Biochemist: The target is a scabin-related ADP-ribosyltransferase from Pseudomonadota: MLGRGNLYQFAPNAQSWVDVLGLCNTTFRGDTRGPNIIFKIGFKPKGSSGDLLLHAKDNNIPPSNFVSTSKSREVTEQFETQFGTSDGFVYAIKSRNGIDVNATLGSKSPYPHEAEIAIPNGVSSQDILGATPISKDGKLANYSIINLNRRR

The starting minibinder is: MDEDDDLYFAIFRALNSGSPINIHVVTEEGIEPYPPSLGELERLLEVAERLLRRLEEAGFDSERVRRAIEDLKRRIERAKEAIEEEESQ

This is the structural model for those sequences.
């Protein structure tokens, strides 16, 4: 008989909600910049390198054309609290053109726990569904900020 | 279709927190509450009812969705009453 580990990142109800609501391609990114900026300009890449492996190891050397997101909201929250010294936001992104780093790099993926989805050429503001404020203590607000710029 | 994805995000956040649906937007004044219109409330209810059916078919717990539906129905009724009062003046 095979042993069992925890096979899910979400409670079954949470995964069911994602599937039913059509949020299957949704990934998350933390940033201290507010939606007054991000809903207008999106997330821009820092450079032009197309090398996914170097991006996954260190996207600042050379700066890549990818913007990092994660399938895991929990990983995104941990990243924001570990690297942020101030309050910030967790953005929900529709990642239609995202590259699954683990699936692409396989055993060469340097940080498989990050569940990274790399977005080539940045994230358009039209693909940003909304945001939830998060304190530097890691506490999410109890409201959603929706991106009205997506409504025309 | 993508036009309702922001409403889907708002429902998802409320269900995960166990709170009523609470939407904000960015304005020139900052981040401010955004009370949904009657039409938006009706679309939110439609989405919540679809989610309820799918959860029940799959055998998952639907209690939070049922509470969200009850809240949406109350908010819809209040919005309709407000429209009727304005029209009676």
């Amino acid at each position: 008989m095979l042993g069992r580990g925890n096979l899910y990142q979400f409670a079954p109800n949470a995964q069911s909600w994602v599937d039913v609501l059509g949020l299957c391609n949704t990934t998350f990114r933390g940033d201290t910049r507010g939606p007054n900026i991000i809903f207008k300009i999106g997330f821009k890449p820092k450079g032009s390198s197309g090398d996914l492996l170097l991006h996954a190891k260190d996207n600042n050397i050379p700066p890549s054309n990818f913007v990092s997101t994660s399938k895991s909201r929990e990983v995104t929250e941990q990243f924001e609290t570990q690297f942020g010294t101030s309050d910030g936001f967790v953005y929900a992104i529709k990642s239609r053109n995202g590259i699954d780093v683990n699936a692409t790099l396989g055993s060469k993926s340097p940080y498989p726990h990050e569940a990274e989805i790399a977005i080539p050429n940045g994230v358009s503001s039209q693909d940003i569904l909304g945001a939830t404020p998060i304190s530097k203590d890691g506490k999410l607000a109890n409201y959603s900020i929706i991106n009205l710029n997506r409504r025309r | 279709m993508d036009e309702d994805d922001d409403l889907y995000f708002a429902i998802f956040r409320a269900l995960n927190s166990g709170s009523p649906i609470n939407i904000h937007v960015v304005t020139e004044e900052g981040i401010e509450p955004y009370p949904p219109s009657l039409g938006e409330l009706e679309r939110l209810l439609e989405v919540a009812e679809r989610l309820l059916r799918r959860l029940e078919e799959a055998g998952f717990d639907s209690e939070r969705v049922r509470r969200a539906i009850e809240d949406l129905k109350r908010r819809i009724e209040r919005a309709k009453e407000a429209i009727e009062e304005e029209e009676s003046q």

Structural biologist: Every structure and binding outcome here is a computed prediction rather than a measurement.

Biochemist: The first trial is L7K, in the binder's first helix, where leucine only grazes target R151. Does the variant hold the target more tightly?

Structural biologist: Seemingly not; its predicted grip loosens sharply. Lysine brushes target I146 and L148, the binder shifts, and its D5 loses a salt bridge to target K94. A positive charge may be unwelcome so near target R151.

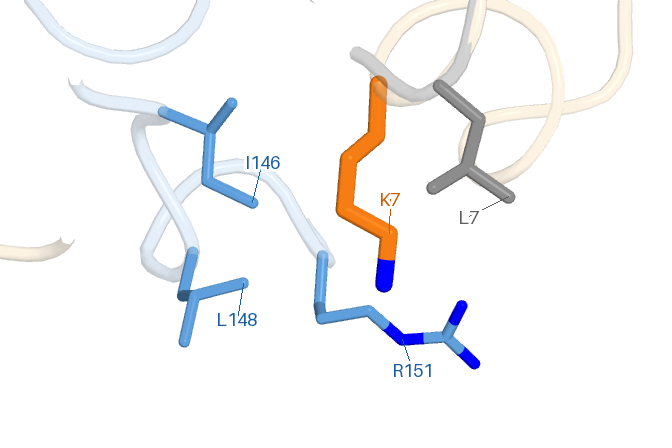
L7K, with the old side chain gray, the new one orange, and target I146, L148 and R151 blue. Only one of the repeated predictions is pictured each time, with dashes for its possible hydrogen bonds; a bond that most other predictions lack is treated as absent in the text.

Biochemist: How does L7R, replacing the same leucine, rank against the starting design?

Structural biologist: Far below it in predicted binding. Arginine sits close to target R151, and the binder again shifts. Both positive replacements fare badly, which suggests charge repulsion.

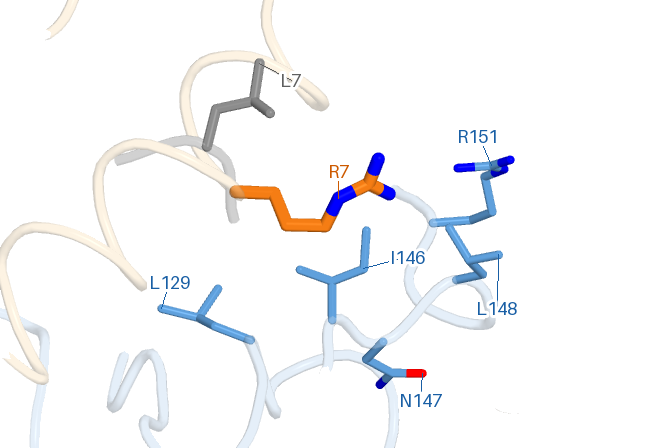
L7R beside target L129, I146, L148 and R151.

Biochemist: Binder R43, in the second helix, lies near the like charge of target R151. Does R43Q enhance affinity?

Structural biologist: No, predicted affinity is diminished. Glutamine scarcely reaches target R151, and binder E40 loses its salt bridge to that residue. That loss may outweigh any relief from repulsion.

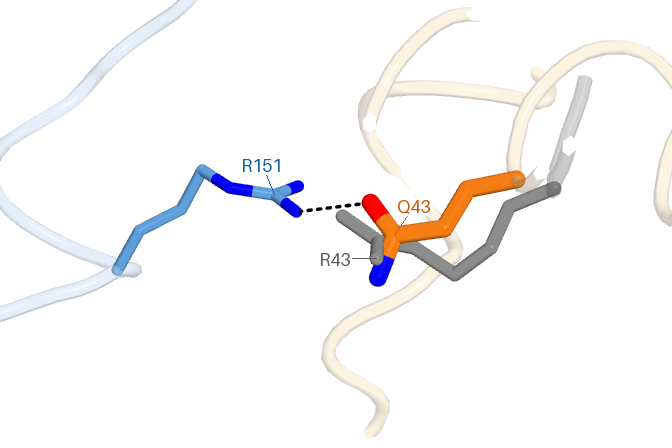
R43Q beside target R151.

Biochemist: Binder N22, in a loop, rests against target Y143 and forms a backbone hydrogen bond with target S144. Would N22M make binding worse or better?

Structural biologist: Neither, by the prediction. Methionine keeps both interactions, plausibly because a bond between backbones doesn't require asparagine's side chain. The starting design remains the current lead.

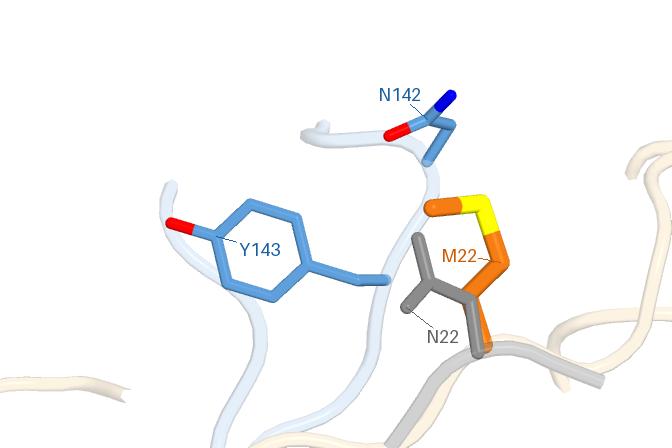
N22M beside target N142 and Y143.

Biochemist: Binder H24, on the first strand, touches target Y143 and I145 and pairs its backbone with target S144 and I146. Does H24R tighten the hold?

Structural biologist: Seemingly yes, in the model, so H24R is carried forward. Arginine keeps the backbone pairing and target Y143 but gives up I145. Elsewhere, binder F9, Y34 and V47 gain contacts with target L129, I146 and L21, respectively, while some others lapse. The benefit may come from this wider settling, since the local contacts don't explain it.

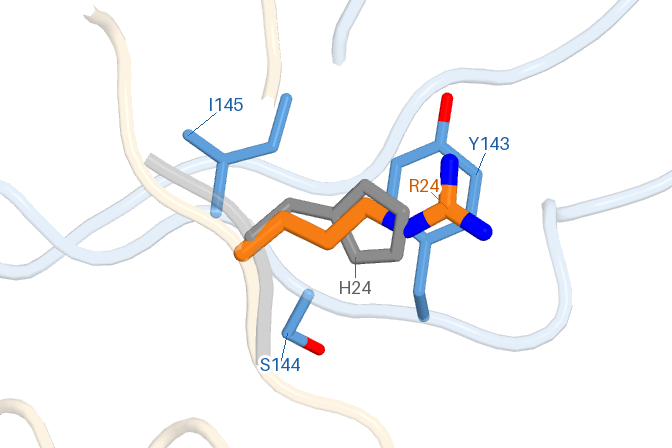
H24R beside target Y143, S144 and I145.

Biochemist: Binder F9, in the first helix, nestles against target A92, L129, G130, A131 and S144. Where does F9H rank against the current lead?

Structural biologist: Far below it in computed binding. Histidine leaves that patch for target L23, the binder moves, and its D6 loses a salt bridge to target R151. This largely nonpolar surface probably suits a phenyl ring better than a smaller, polar one.

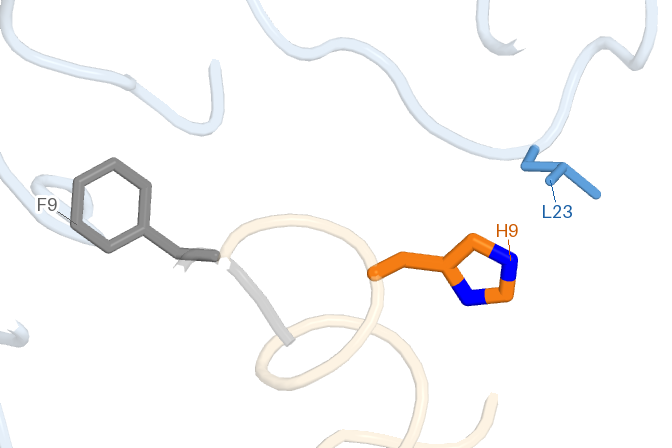
F9H near target L23, with the old binder laid onto the new pose.

Biochemist: On the same helix, binder F12 touches target L21. Does F12M enhance affinity?

Structural biologist: Yes, predicted affinity is enhanced, and F12M joins H24R in the current lead. Methionine reaches target W17 and L23 as well as L21. A flexible chain may fit this hydrophobic surface more comfortably than a rigid ring.

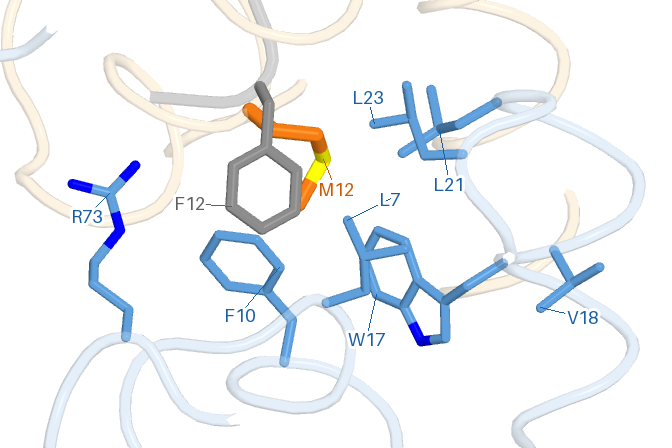
F12M among target residues including W17, L21 and L23.

Biochemist: Back at binder N22, with its contacts to target Y143 and S144, would N22R be worse or better for binding?

Structural biologist: Much worse, as predicted. The variant can't be placed reliably on the target, so there are no trustworthy contacts to explain why. Tolerance of methionine here apparently doesn't extend to every long side chain.

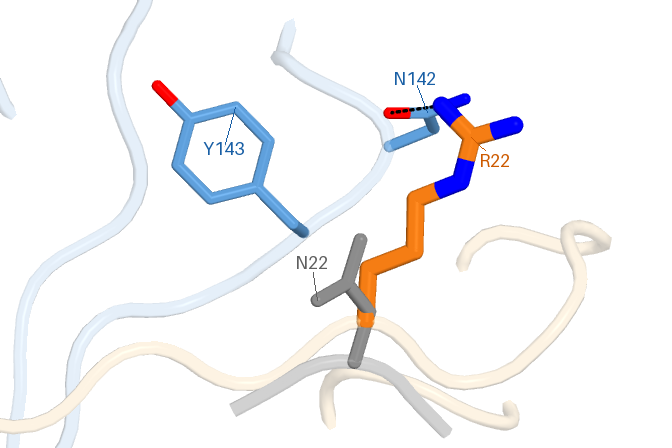
N22R beside target N142 and Y143.

Biochemist: Binder N16, in the first helix, now lies against target F10. Does N16E hold on more tightly?

Structural biologist: Seemingly yes; the modelled grip tightens, and the current lead now carries F12M/N16E/H24R. Glutamate leans on target W17 and forms a salt bridge with target R73, while binder R13 gains a hydrogen bond to target N142. Pairing opposite charges probably contributes.

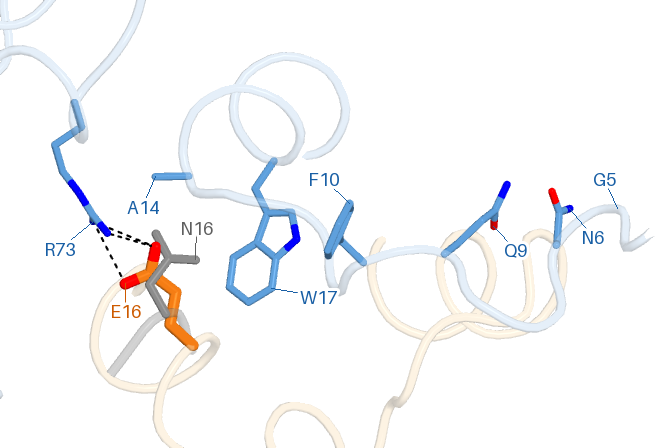
N16E among target residues including F10, W17 and R73.

Biochemist: Binder A10, also in that helix, just brushes target S144 and I146. How should A10L be ranked?

Structural biologist: Far below the current lead in predicted binding. Leucine makes fuller contact with target I146, but binder D6 loses its own contact there, and binder L7 parts from target R151. The extra bulk may crowd its neighbours out of position.

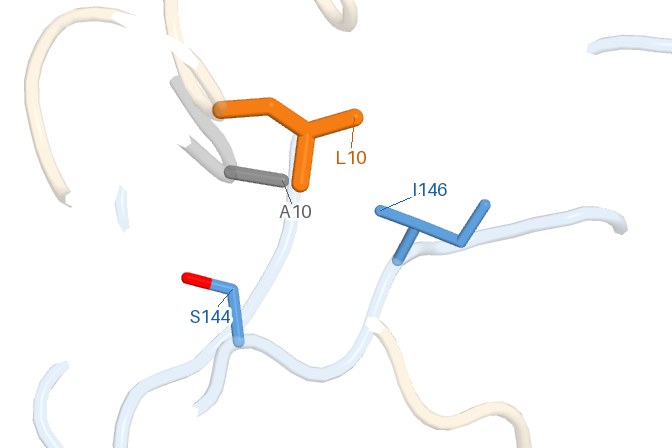
A10L beside target S144 and I146.

Biochemist: N22M comes up again, now on the current lead, whose asparagine still meets target Y143 and S144. Is affinity enhanced?

Structural biologist: No, computed affinity is comparable, and the swap isn't kept. Methionine preserves both interactions and adds target N142, but that contact seems to be worth little.

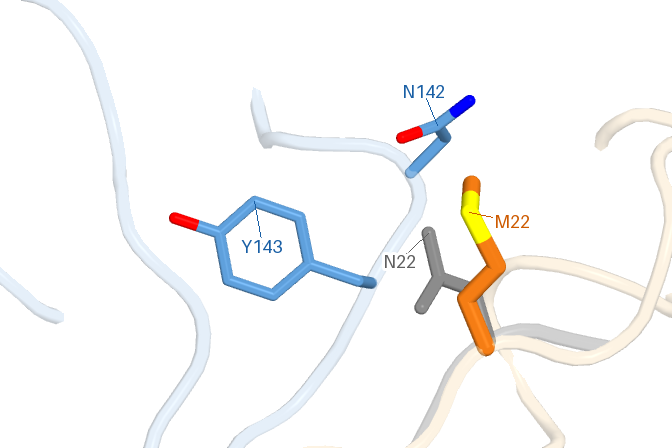
N22M with target N142 and Y143.

Biochemist: Binder E40, in the second helix, forms a salt bridge with target R151. Would E40I make binding worse or better?

Structural biologist: Worse, according to the model. Isoleucine only skims target R151 and has no charge to offer it. The missing bridge is the likely cost, echoing its loss with R43Q.

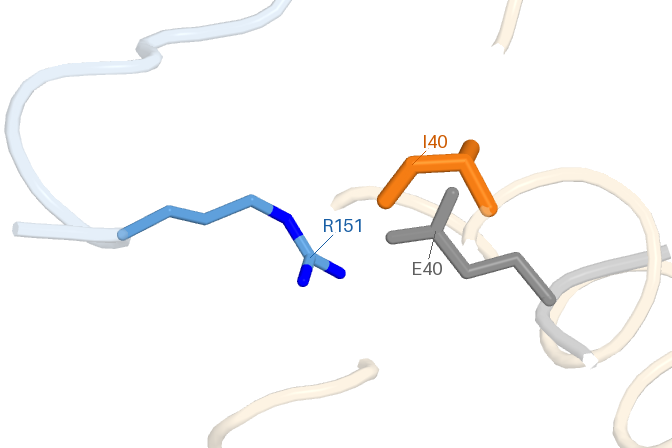
E40I beside target R151.

Biochemist: Binder L15, in the first helix, rests on target W17. Does L15P grip more tightly?

Structural biologist: Seemingly not; the predicted grip is far looser. Proline makes no lasting contact with the target, and binder R13 loses its hydrogen bond to target N142. Proline lacks the backbone amide hydrogen that a helix relies on, so it may distort the helix as well as remove a hydrophobic contact.

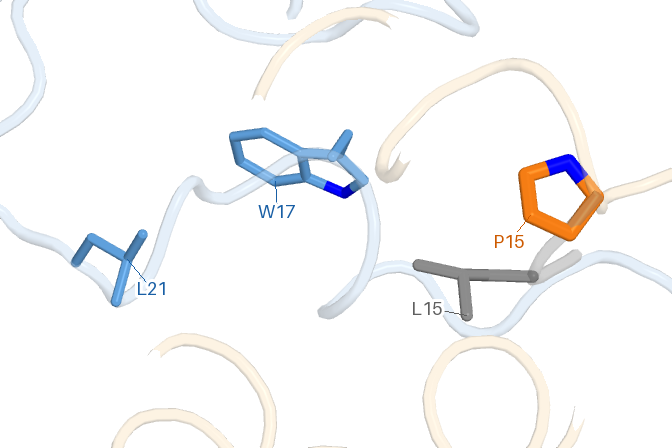
L15P beside target W17 and L21.

Biochemist: Binder D6, early in that helix, touches target I146 and pairs with the charge of target R151. Where does D6S rank?

Structural biologist: Below the current lead in predicted binding. Serine keeps target I146, touches target L129 and hydrogen-bonds to its backbone, but the salt bridge is gone. The new bond apparently can't compensate.

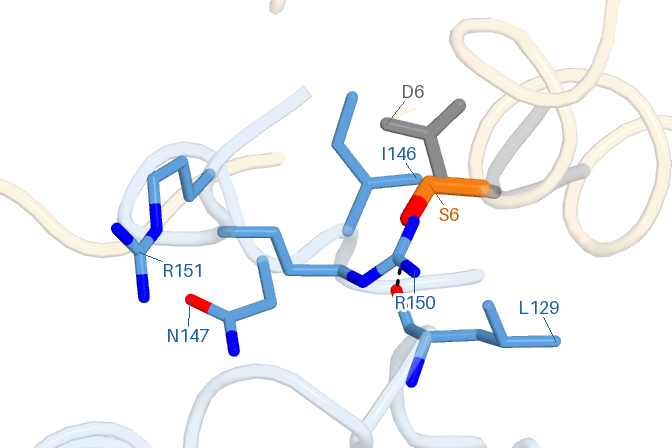
D6S among target residues including L129, I146 and R151.

Biochemist: Binder V25, on the first strand, sits against target I146 and L148. Does V25W enhance affinity?

Structural biologist: No, expected affinity is greatly diminished. Tryptophan retains target L148 but loses I146. Its large ring probably can't sit where the compact, strand-favoring valine does.

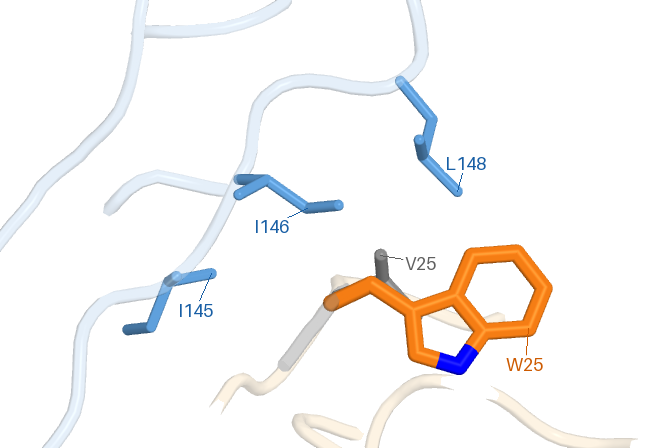
V25W beside target I145, I146 and L148.

Biochemist: Binder D2, in the opening loop, has a salt bridge to target R96. Would D2T make binding worse or better?

Structural biologist: Neither, as modelled, so aspartate stays. Threonine finds no stable partner on the target. A bridge at a potentially mobile chain end may contribute little.

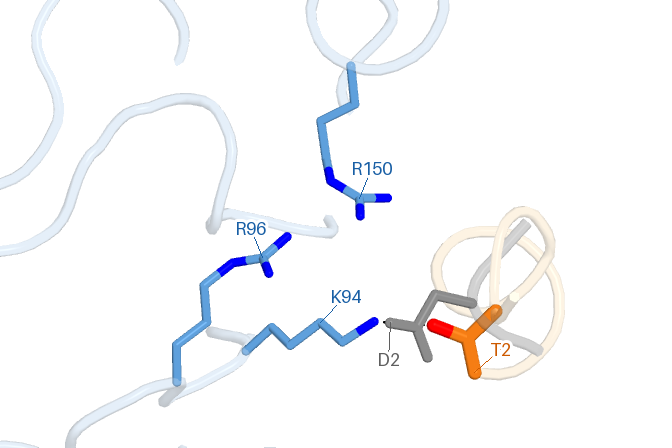
D2T beside target K94, R96 and R150.

Biochemist: Binder R54, in the second helix, lies against target V20. Does R54K hold on more tightly?

Structural biologist: Seemingly not; the predicted grip stays similar, and the swap isn't kept. Lysine also meets target V20, suggesting that either residue's hydrocarbon stem can serve.

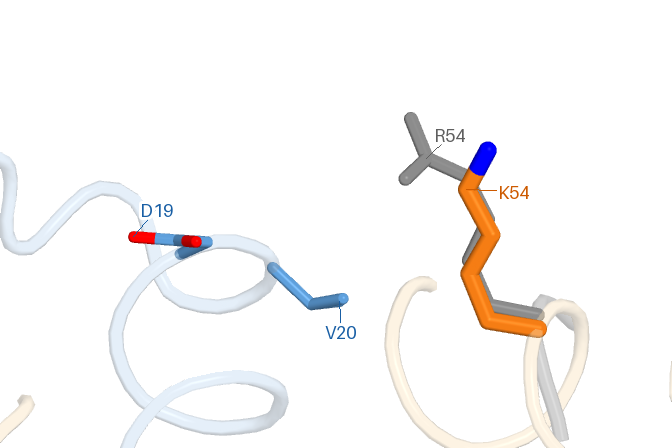
R54K beside target D19 and V20.

Biochemist: Which design comes out best overall?

Structural biologist: The one carrying F12M/N16E/H24R, which has a confidently modelled interface and is predicted to bind far better than the start: MDEDDDLYFAIMRALESGSPINIRVVTEEGIEPYPPSLGELERLLEVAERLLRRLEEAGFDSERVRRAIEDLKRRIERAKEAIEEEESQ

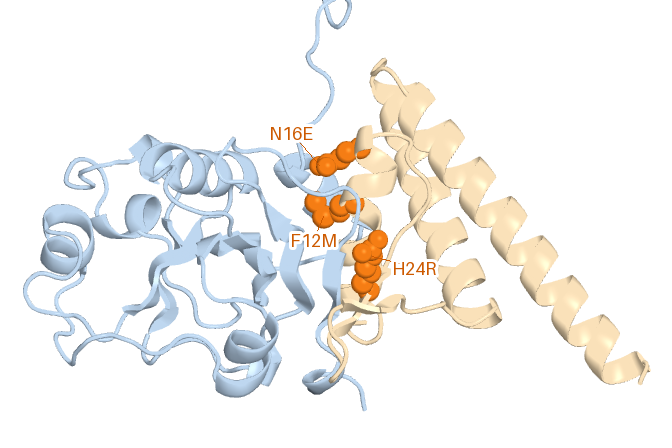
The whole final complex, with the target pale blue, the binder pale orange and the F12M/N16E/H24R side chains as orange spheres.

Biochemist: So what does this target want from a binder?

Structural biologist: The predictions favor a first helix with well-fitted nonpolar side chains: phenylalanine at binder position 9 for the patch around target A92 and A131, small alanine at 10, flexible methionine at 12 near target L21, and leucine at 15 against target W17. Alongside it, binder positions 22 and 24 pair their backbones with the target strand from S144 to I146. Arginine is preferred over histidine at 24, and compact valine over tryptophan at 25.

They also favor acidic side chains at binder positions 6 and 40 for target R151, and at 16 for target R73. Binder positions 2, 22 and 54 tolerate threonine, methionine and lysine, respectively, without gaining from them.

The predictions argue against positive charge at binder position 7, histidine at 9, added bulk at 10 or 25, proline at 15, arginine at 22, and swaps that cost a salt bridge to target R151, even indirectly, as R43Q does.